# Design review: a nanobody against a Clr5 domain-containing protein

The target was a Clr5 domain-containing protein from Mycosphaerellaceae, possibly just one domain of it.

Target sequence: MSEPKMKRHQRIVDYFEQEYGQLGSTLAGWQAFSRDVGVPEGKSITQCKKFLKAVNVNIVDFVAAKKNGTAVYQFRSRAALAEYIRGHRSKRFPLGKAKEDSFLKSLLIHLV

Starting nanobody, numbered sequentially along the chain: EVQLVESGGGLVQAGGSLRLSCVASGITSRNLQMAWYRQPPGNERDWVATIINDKPFTADSVKGRFTVSRDNAKNTLYLQMNSLEPEDTATYYCWDYLKKIWGQGTLVTVSS

Here is the predicted structure of the unmutated complex.
């Protein structure tokens, strides 16, 4: 039985809240997220967000890699990530859902 | 099988400059994703500078004095250190934050 796309996206939101904490409120949560994404750990939430904004990681692929215990692929540029998402509809994540979670929001890119 | 080797450390007078290098050897299929850390005598390692997808970041304590750069063709990360102060005395390490591997370190001593 297949699940609707909306249910999969909600499960991703729930996963981030379980793994890294509610509302992105703790430094420890941001540091754990940074380690899992593969960027340096910041000494503040602001610094973690700065580093995470510079990395190009697909949200759907990150969750799959984390669940499988593997490193997530980091794209060389925002353009490369955008091209990947355009070519693979299953790798898209809706803006409205991403804004529900601070960690997801940090990985968000705008498709042109 | 990736190995990181730092070089360029030494003794320098306050106000002087040094350029550190970190050469990554072994099999790599991606751009270097590395950071500089330092460990002052009797203290913990502190982040100094990193480059994420060609975007440099530096710690506030060295901003304007240190510049991080890389040459992907040579698998080398650089740290240009200017206007050195005695407080910059430390062993400088490079860190591959994807592979989670440290180099051996290079000692920088800044005398007054």
């Amino acid at each position: 039985m297949s699940e609707p796309k909306m249910k999969r996206h909600q499960r991703i939101v729930d996963y981030f809240e379980q793994e890294y904490g509610q509302l992105g409120s703790t430094l420890a949560g941001w540091q754990a997220f940074s380690r899992d994404v593969g960027v340096p750990e910041g000494k503040s939430i602001t610094q973690c967000k700065k580093f995470l904004k510079a990395v190009n990681v697909n949200i759907v692929d990150f969750v799959a890699a984390k669940k499988n215990g593997t490193a997530v692929y980091q794209f060389r540029s925002r353009a490369a990530l955008a091209e990947y998402i355009r070519g693979h509809r299953s790798k898209r994540f809706p803006l409205g859902k991403a804004k529900e979670d601070s960690f997801l929001k940090s990985l968000l890119i705008h498709l042109v | 099988e990736v190995q990181l080797v730092e070089s360029g450390g030494g003794l320098v007078q306050a106000g002087g400059s040094l350029r550190l290098s970190c050469v990554a050897s072994g099999i790599t299929s991606r751009n270097l994703q590395m950071a500089w850390y330092r460990q002052p005598p009797g203290n913990e390692r502190d982040w100094v500078a990193t480059i994420i997808n060609d975007k440099p970041f530096t710690a506030d304590s060295v901003k304007g004095r240190f510049t991080v750069s890389r040459d992907n063709a040579k698998n080398t990360l650089y740290l240009q250190m200017n206007s050195l102060e005695p407080e910059d005395t430390a062993t400088y390490y490079c860190w591959d934050y994807l592979k989670k591997i440290w180099g051996q370190g290079t000692l920088v001593t800044v005398s007054s």

All structures and binding effects described here were predicted by computation, and none was measured in an experiment.

## Step 1: R30→L, I52→Y, Y97→M, L98→Q

Together, R30→L, I52→Y, Y97→M and L98→Q ranked far worse than the starting nanobody, which remained the reference. In CDR2, I52 had sat among the target's V39, F51, A54 and V55. In CDR3, Y97 had covered target G38, V39 and P40, with L98 also against G38, while R30 in CDR1 had no consistent partner. Tyrosine may have been too large for the nonpolar site at 52, but the variant could not be placed reliably on the target.

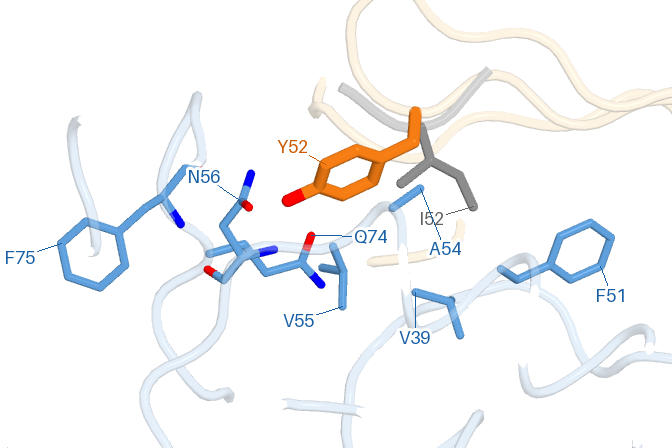
I52→Y near target V39, F51, A54 and V55, with the variant overlaid on the reference pose, the old side chain gray, the new one orange and target residues blue. Dashes in these pictures mark polar contacts in a single prediction; the text goes by what most predictions agree on, which may be fewer bonds.

## Step 2: N53→M, F57→I

The CDR2 edits N53→M and F57→I were predicted to weaken binding greatly and were dropped. N53 had hydrogen-bonded to the backbone of target A54, and F57 had lain against target K50, F51 and A54. Methionine lacks the amide for that bond, and isoleucine has no flat ring. Either loss could have mattered, although no dependable binding arrangement emerged to show which.

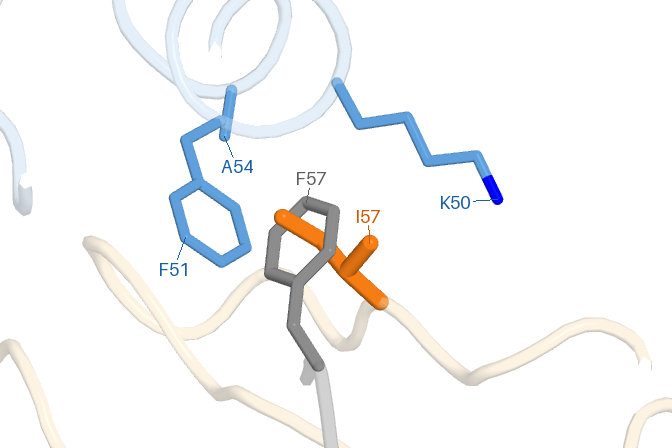
F57→I beside target K50, F51 and A54.

## Step 3: N31→D, N53→E

Computed binding went down sharply with N31→D and N53→E, so the reference stood. N31 in CDR1 had hydrogen-bonded to target R76, and N53 to the target's A54 backbone. An acid can pair with arginine, but it gives up asparagine's ability to donate a hydrogen bond. That may have been the cost here, though the variant's position was too uncertain to assign contacts.

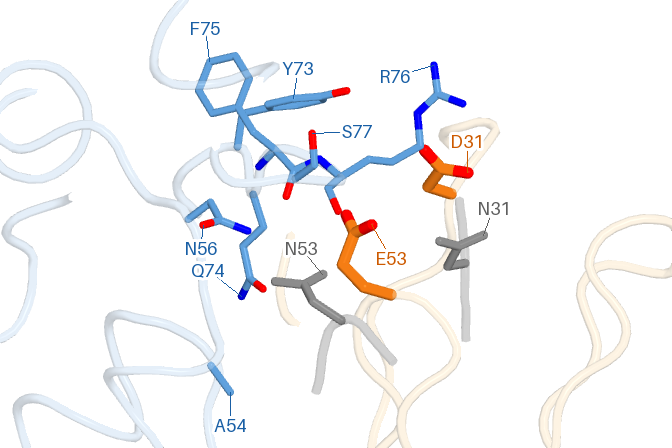
N53→E and N31→D near target A54, N56, Q74 and R76.

## Step 4: T50→V, F57→R

With T50→V and F57→R, the nanobody was expected to be a much weaker binder, and neither edit was kept. T50 in CDR2 had rested on target P40, and valine preserved its shape while removing its hydroxyl. Arginine replaced the ring beside target F51 with a positive charge that target K50 could plausibly repel. No trustworthy complex was obtained to check this.

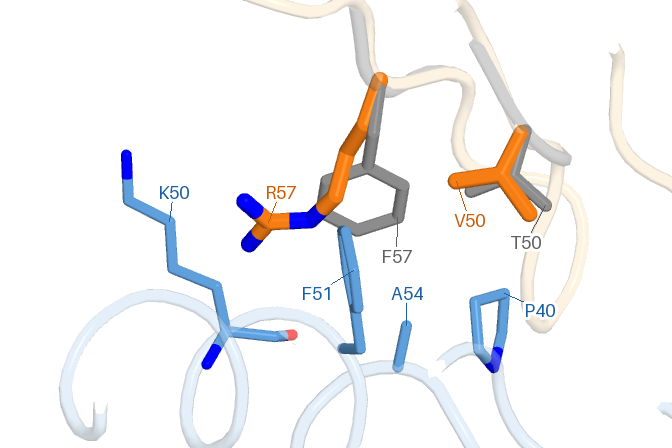
F57→R and T50→V overlaid on the reference pose, with target P40, K50, F51 and A54.

## Step 5: N31→D, F57→L, Y97→H, L98→S

The combination of N31→D, F57→L, Y97→H and L98→S was far inferior by the score and was discarded. It altered the hydrogen-bond partner of target R76, removed the ring beside target F51, and shrank the CDR3 side chains over target G38. The binding mode was unresolved, and with every CDR changed, no single edit could be blamed.

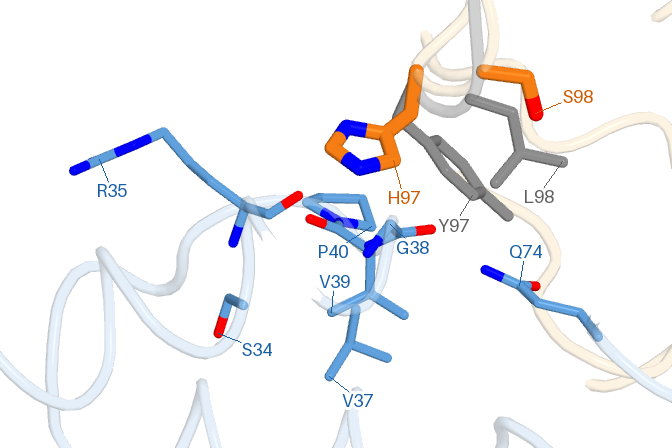
Y97→H and L98→S superimposed on the reference pose, near target G38, V39 and P40.

## Step 6: F57→L, L98→N

F57→L with L98→N ranked far worse, leaving the reference unchanged. Leucine kept position 57 hydrophobic but offered no aromatic face to target K50, F51 and A54, while asparagine put a polar group where L98 had met target G38. Reduced nonpolar contact was a plausible cause, though the variant had no well-defined placement.

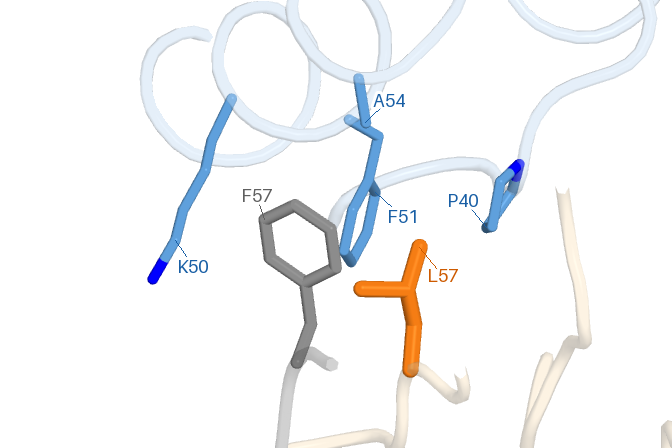
F57→L with target P40, K50, F51 and A54.

## Step 7: N53→D, L98→M

N53→D and L98→M were predicted to weaken binding severely and were set aside. Methionine kept a nonpolar side chain at the position next to target G38. Aspartate matched asparagine in size but would suit a backbone carbonyl poorly, making the bond to target A54 a reasonable suspect. The new contacts could not be established.

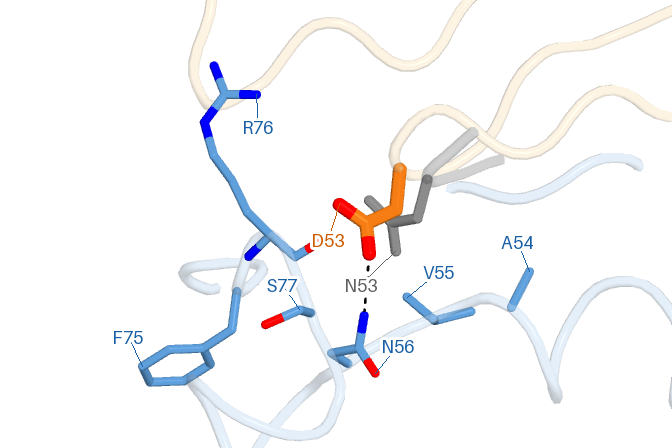
N53→D near target A54, V55, N56 and R76.

## Step 8: T50→E, Y97→R

After T50→E and Y97→R, computed binding went down steeply, and the starting design stayed the reference. Both original residues had touched target P40. The variant was modelled in a different pose, where E50 formed a salt bridge with target R76, R97 lay against target Q74, and both hydrogen-bonded to target Y73. These polar contacts apparently did not make up for leaving the original arrangement.

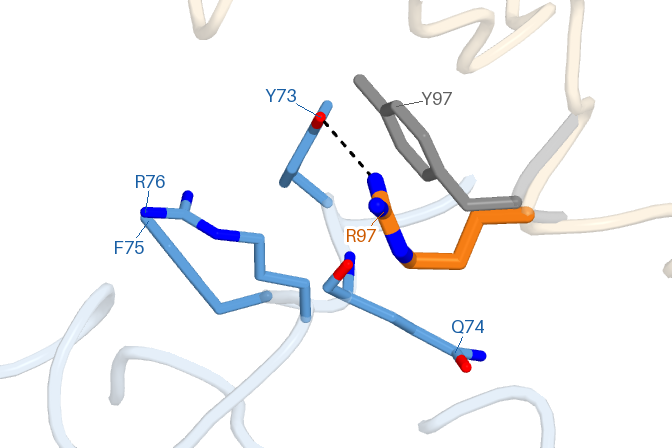
Y97→R near target Y73, Q74, F75 and R76, with the earlier binder overlaid on the new pose.

## Step 9: Q33→T, Y97→D

Q33→T with Y97→D ranked better, and this variant became the reference. In CDR1, T33 retained the hydrogen bond that Q33 had made to target Q74 and also touched target V39, a dual role suited to threonine's hydroxyl and methyl groups. D97 still lay along target G38, V39 and P40, so that contact did not require a ring.

Elsewhere, the binder's L32 and L98 gained contact with target Q74, and its N53 with target R76. The shorter side chains may have let the loops settle closer, but neither edit was tested alone.

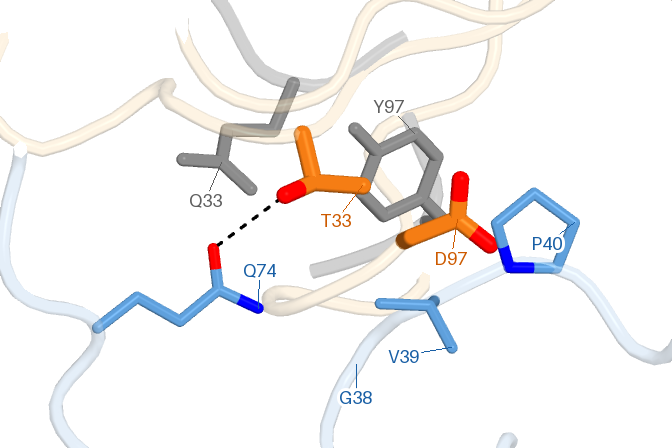
Y97→D and Q33→T with target G38, V39, P40 and Q74.

## Step 10: R30→E, D97→Y

The pair R30→E and D97→Y was inferior by the score and was not retained. In the new reference, R30 lay against target Y73 and hydrogen-bonded to it and to the target's Q74 backbone. E30 gave these up and only grazed target R76. The restored tyrosine met the same target residues as D97, but the salt bridge from framework D46 to target K43 disappeared. The losses at either site could have contributed.

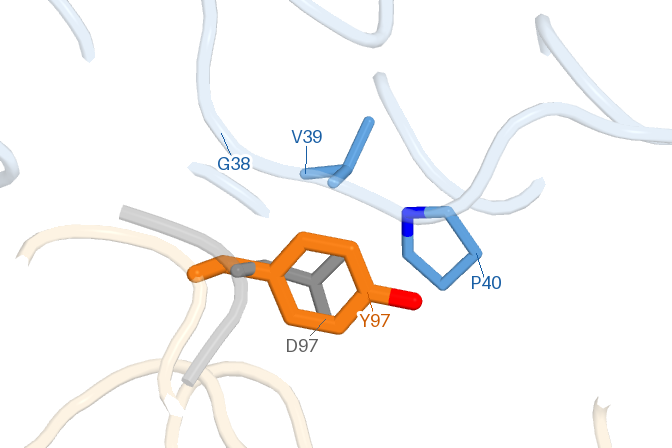
D97→Y beside target G38, V39 and P40.

## Step 11: R30→L, T50→M, N53→G, F57→W

The variant carrying R30→L, T50→M, N53→G and F57→W was expected to be a far weaker binder and was dropped. Leucine could not reproduce R30's side-chain hydrogen bonding, and glycine removed the side chain that had reached target A54 and R76. T50 and F57 both bordered target F51 in the reference, so enlarging both may have crowded it. The complex was too uncertain to confirm this.

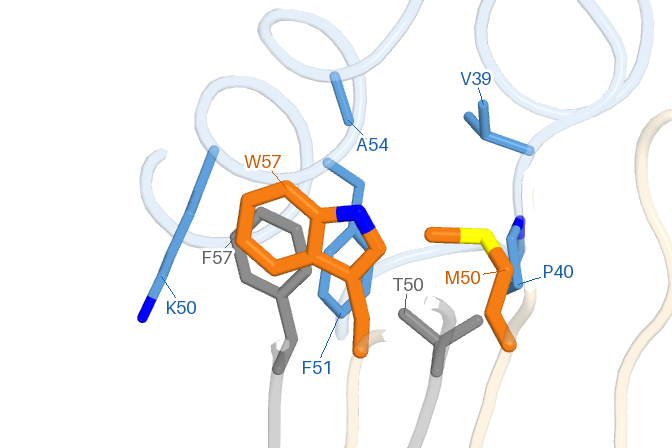
F57→W and T50→M around target P40, K50, F51 and A54.

## Step 12: L32→H, T33→V, T50→Y, K100→Q

Computed binding fell a long way with L32→H, T33→V, T50→Y and K100→Q, and the reference held. L32 had contacted target Q74 and R76, while K100 in CDR3 had leaned on target R35 and hydrogen-bonded to its backbone. Valine removed T33's hydroxyl, the likely partner of target Q74, and tyrosine added considerable bulk near target P40. Without a credible placement, these effects could not be separated.

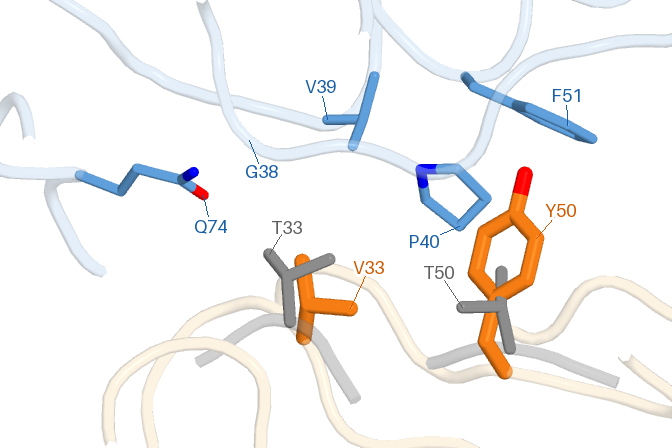
T33→V and T50→Y near target V39, P40, F51 and Q74.

## Step 13: R30→Y, T33→N, N53→D, K100→S

R30→Y, T33→N, N53→D and K100→S together ranked far worse, and none was carried forward. The replaced residues had made hydrogen bonds with target Y73, Q74, A54 and R35, respectively. All the replacements were polar, but such bonds depend on reach and on matching donors to acceptors. The edits may have disturbed that geometry, although where the variant sat remained unclear.

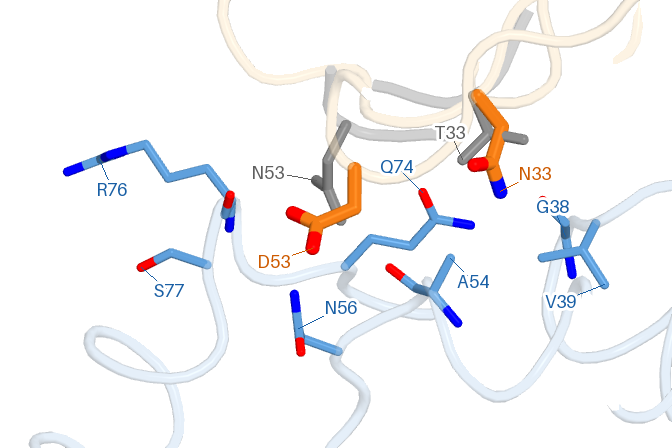
T33→N and N53→D overlaid on the reference pose, near target V39, A54, Q74 and R76.

## Step 14: R30→L, F57→H

R30→L and F57→H were predicted to weaken binding substantially, so both were discarded. Leucine removed the polar group at the position bonded to target Y73 and Q74. Histidine kept a ring at 57, but a smaller, more polar one that probably matched target F51 and A54 less well. No reliable binding orientation was found.

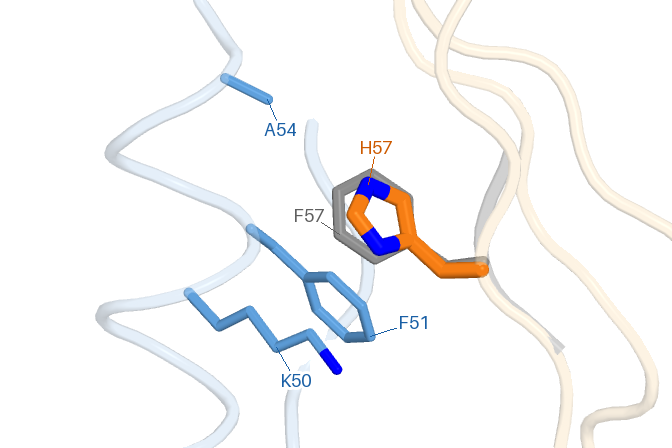
F57→H superimposed on the reference pose, beside target K50, F51 and A54.

## Step 15: L32→Y, I52→L, D97→F, K100→T

With L32→Y, I52→L, D97→F and K100→T, the design was far inferior by the score, and the reference was kept. L52 preserved isoleucine's contacts with target V39, F51, A54 and V55. However, Y32 and T100 had no lasting partners, and F97 reached target G38 but no longer V39 or P40. The binder's T33 also lost target V39, and its L98 lost target Q74. Retaining the hydrophobic centre seemed insufficient when CDR1 and CDR3 both loosened.

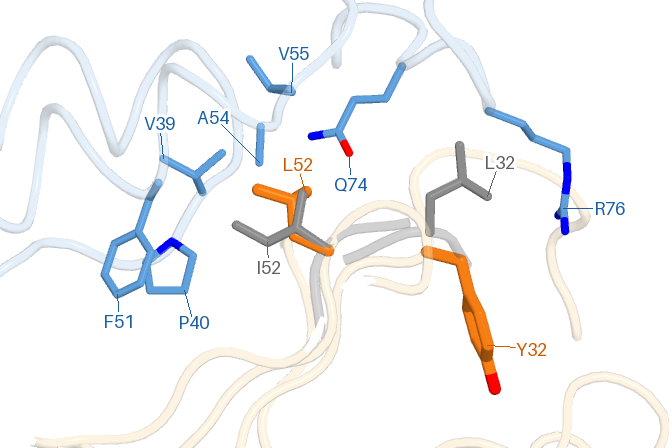
I52→L and L32→Y with target V39, F51, A54, V55, Q74 and R76.

## Step 16: R30→D, T33→S

Computed binding went down with R30→D and T33→S, and the variant was set aside. D30 traded arginine's bonds to target Y73 and Q74 for a marginal contact with target R76. S33 hydrogen-bonded to the target's G38 backbone instead of engaging V39 and Q74, suggesting that threonine's methyl group had helped orient the side chain. The binder's L98 lost target Q74 and gained A71, and its D46 lost the salt bridge to target K43.

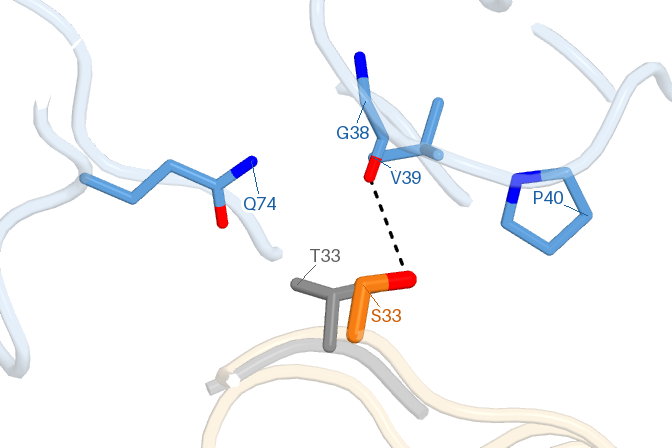
T33→S near target G38, V39, P40 and Q74.

## Step 17: F57→Y, D97→N

F57→Y and D97→N were expected to give a weaker binder and were not adopted. Y57 kept the ring's contacts with target K50, F51 and A54, whereas N97 held only target G38. The binder's N53 moved its hydrogen bond from the backbone of target A54 to that of R76, and its L98 lost target Q74. These modest substitutions apparently shifted neighbouring contacts, but either could have been responsible.

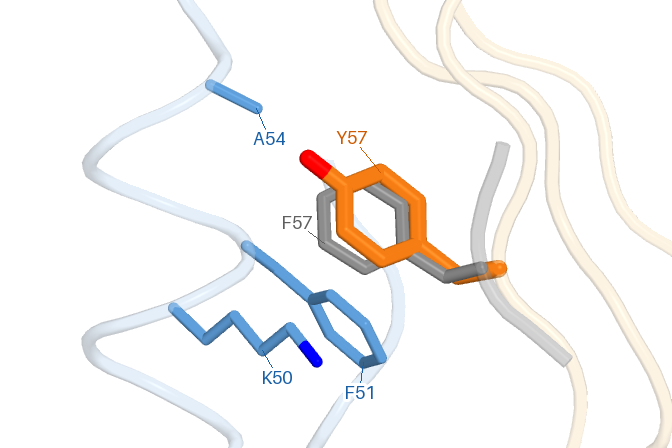
F57→Y beside target K50, F51 and A54.

## Step 18: S29→A, R30→D, P56→A, L98→I

S29→A, R30→D, P56→A and L98→I were predicted to strengthen binding, and all were carried forward. D30 gave up arginine's contacts with target Y73 and Q74 but formed a salt bridge with target R76. I98 stayed against target Q74 without leucine's contact to target V72. Positions 29 and 56 had no persistent target contact before or after, so contacts did not explain any part they played.

The same R30→D edit had only brushed target R76 in step 16. Keeping T33, or changing loop flexibility through the alanines, may have allowed the salt bridge here, so the gain could not be assigned to aspartate alone.

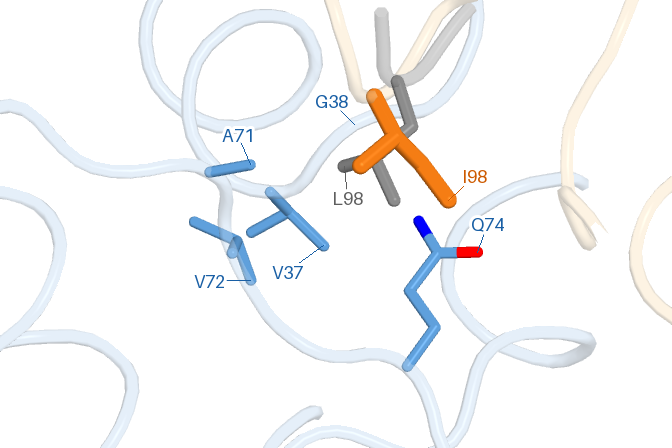
L98→I near target G38, A71, V72 and Q74.

## The resulting design

The best design came from step 18 and ranked far better than the start. It carried Q33→T and Y97→D from step 9, together with S29→A, R30→D, P56→A and L98→I, and its interface was predicted with confidence.

Final sequence: EVQLVESGGGLVQAGGSLRLSCVASGITADNLTMAWYRQPPGNERDWVATIINDKAFTADSVKGRFTVSRDNAKNTLYLQMNSLEPEDTATYYCWDDIKKIWGQGTLVTVSS

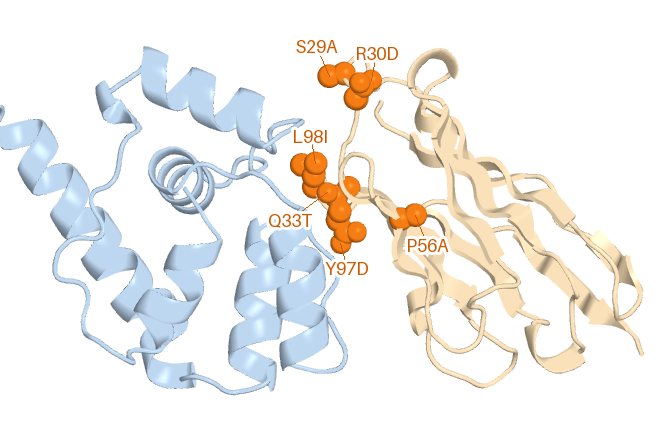
The whole final complex, with the target pale blue, the binder pale orange and side chains that differ from the start as orange spheres.

## What the predictions favored against this target

The predictions favored an unchanged set of CDR2 contacts: a small T50 against target P40, an aliphatic I52 among target V39, F51, A54 and V55, a neutral N53 bonded to the target's A54 backbone, and the F57 ring against target K50, F51 and A54. Every variant that altered one of these ranked worse, though always alongside other edits. The framework added W47 against target F51 and D46 paired with target K43.

Around that centre, the favored side chains were mostly compact. T33 served both target V39 and Q74, and D97 lay along target G38 to P40. The aliphatic L32 and I98 met target Q74, while the long K100 reached the target's R35 backbone. An acid at 30 was part of an improvement only where it formed a salt bridge with target R76.

The results argued against added bulk or charge at 50, an acid at 53, any tested substitute for F57 or T33, and combinations that stripped contacts from CDR1 and CDR3 together. Computed binding improved when the CDR2 contact residues stayed in place and the neighbouring loops were adjusted around them.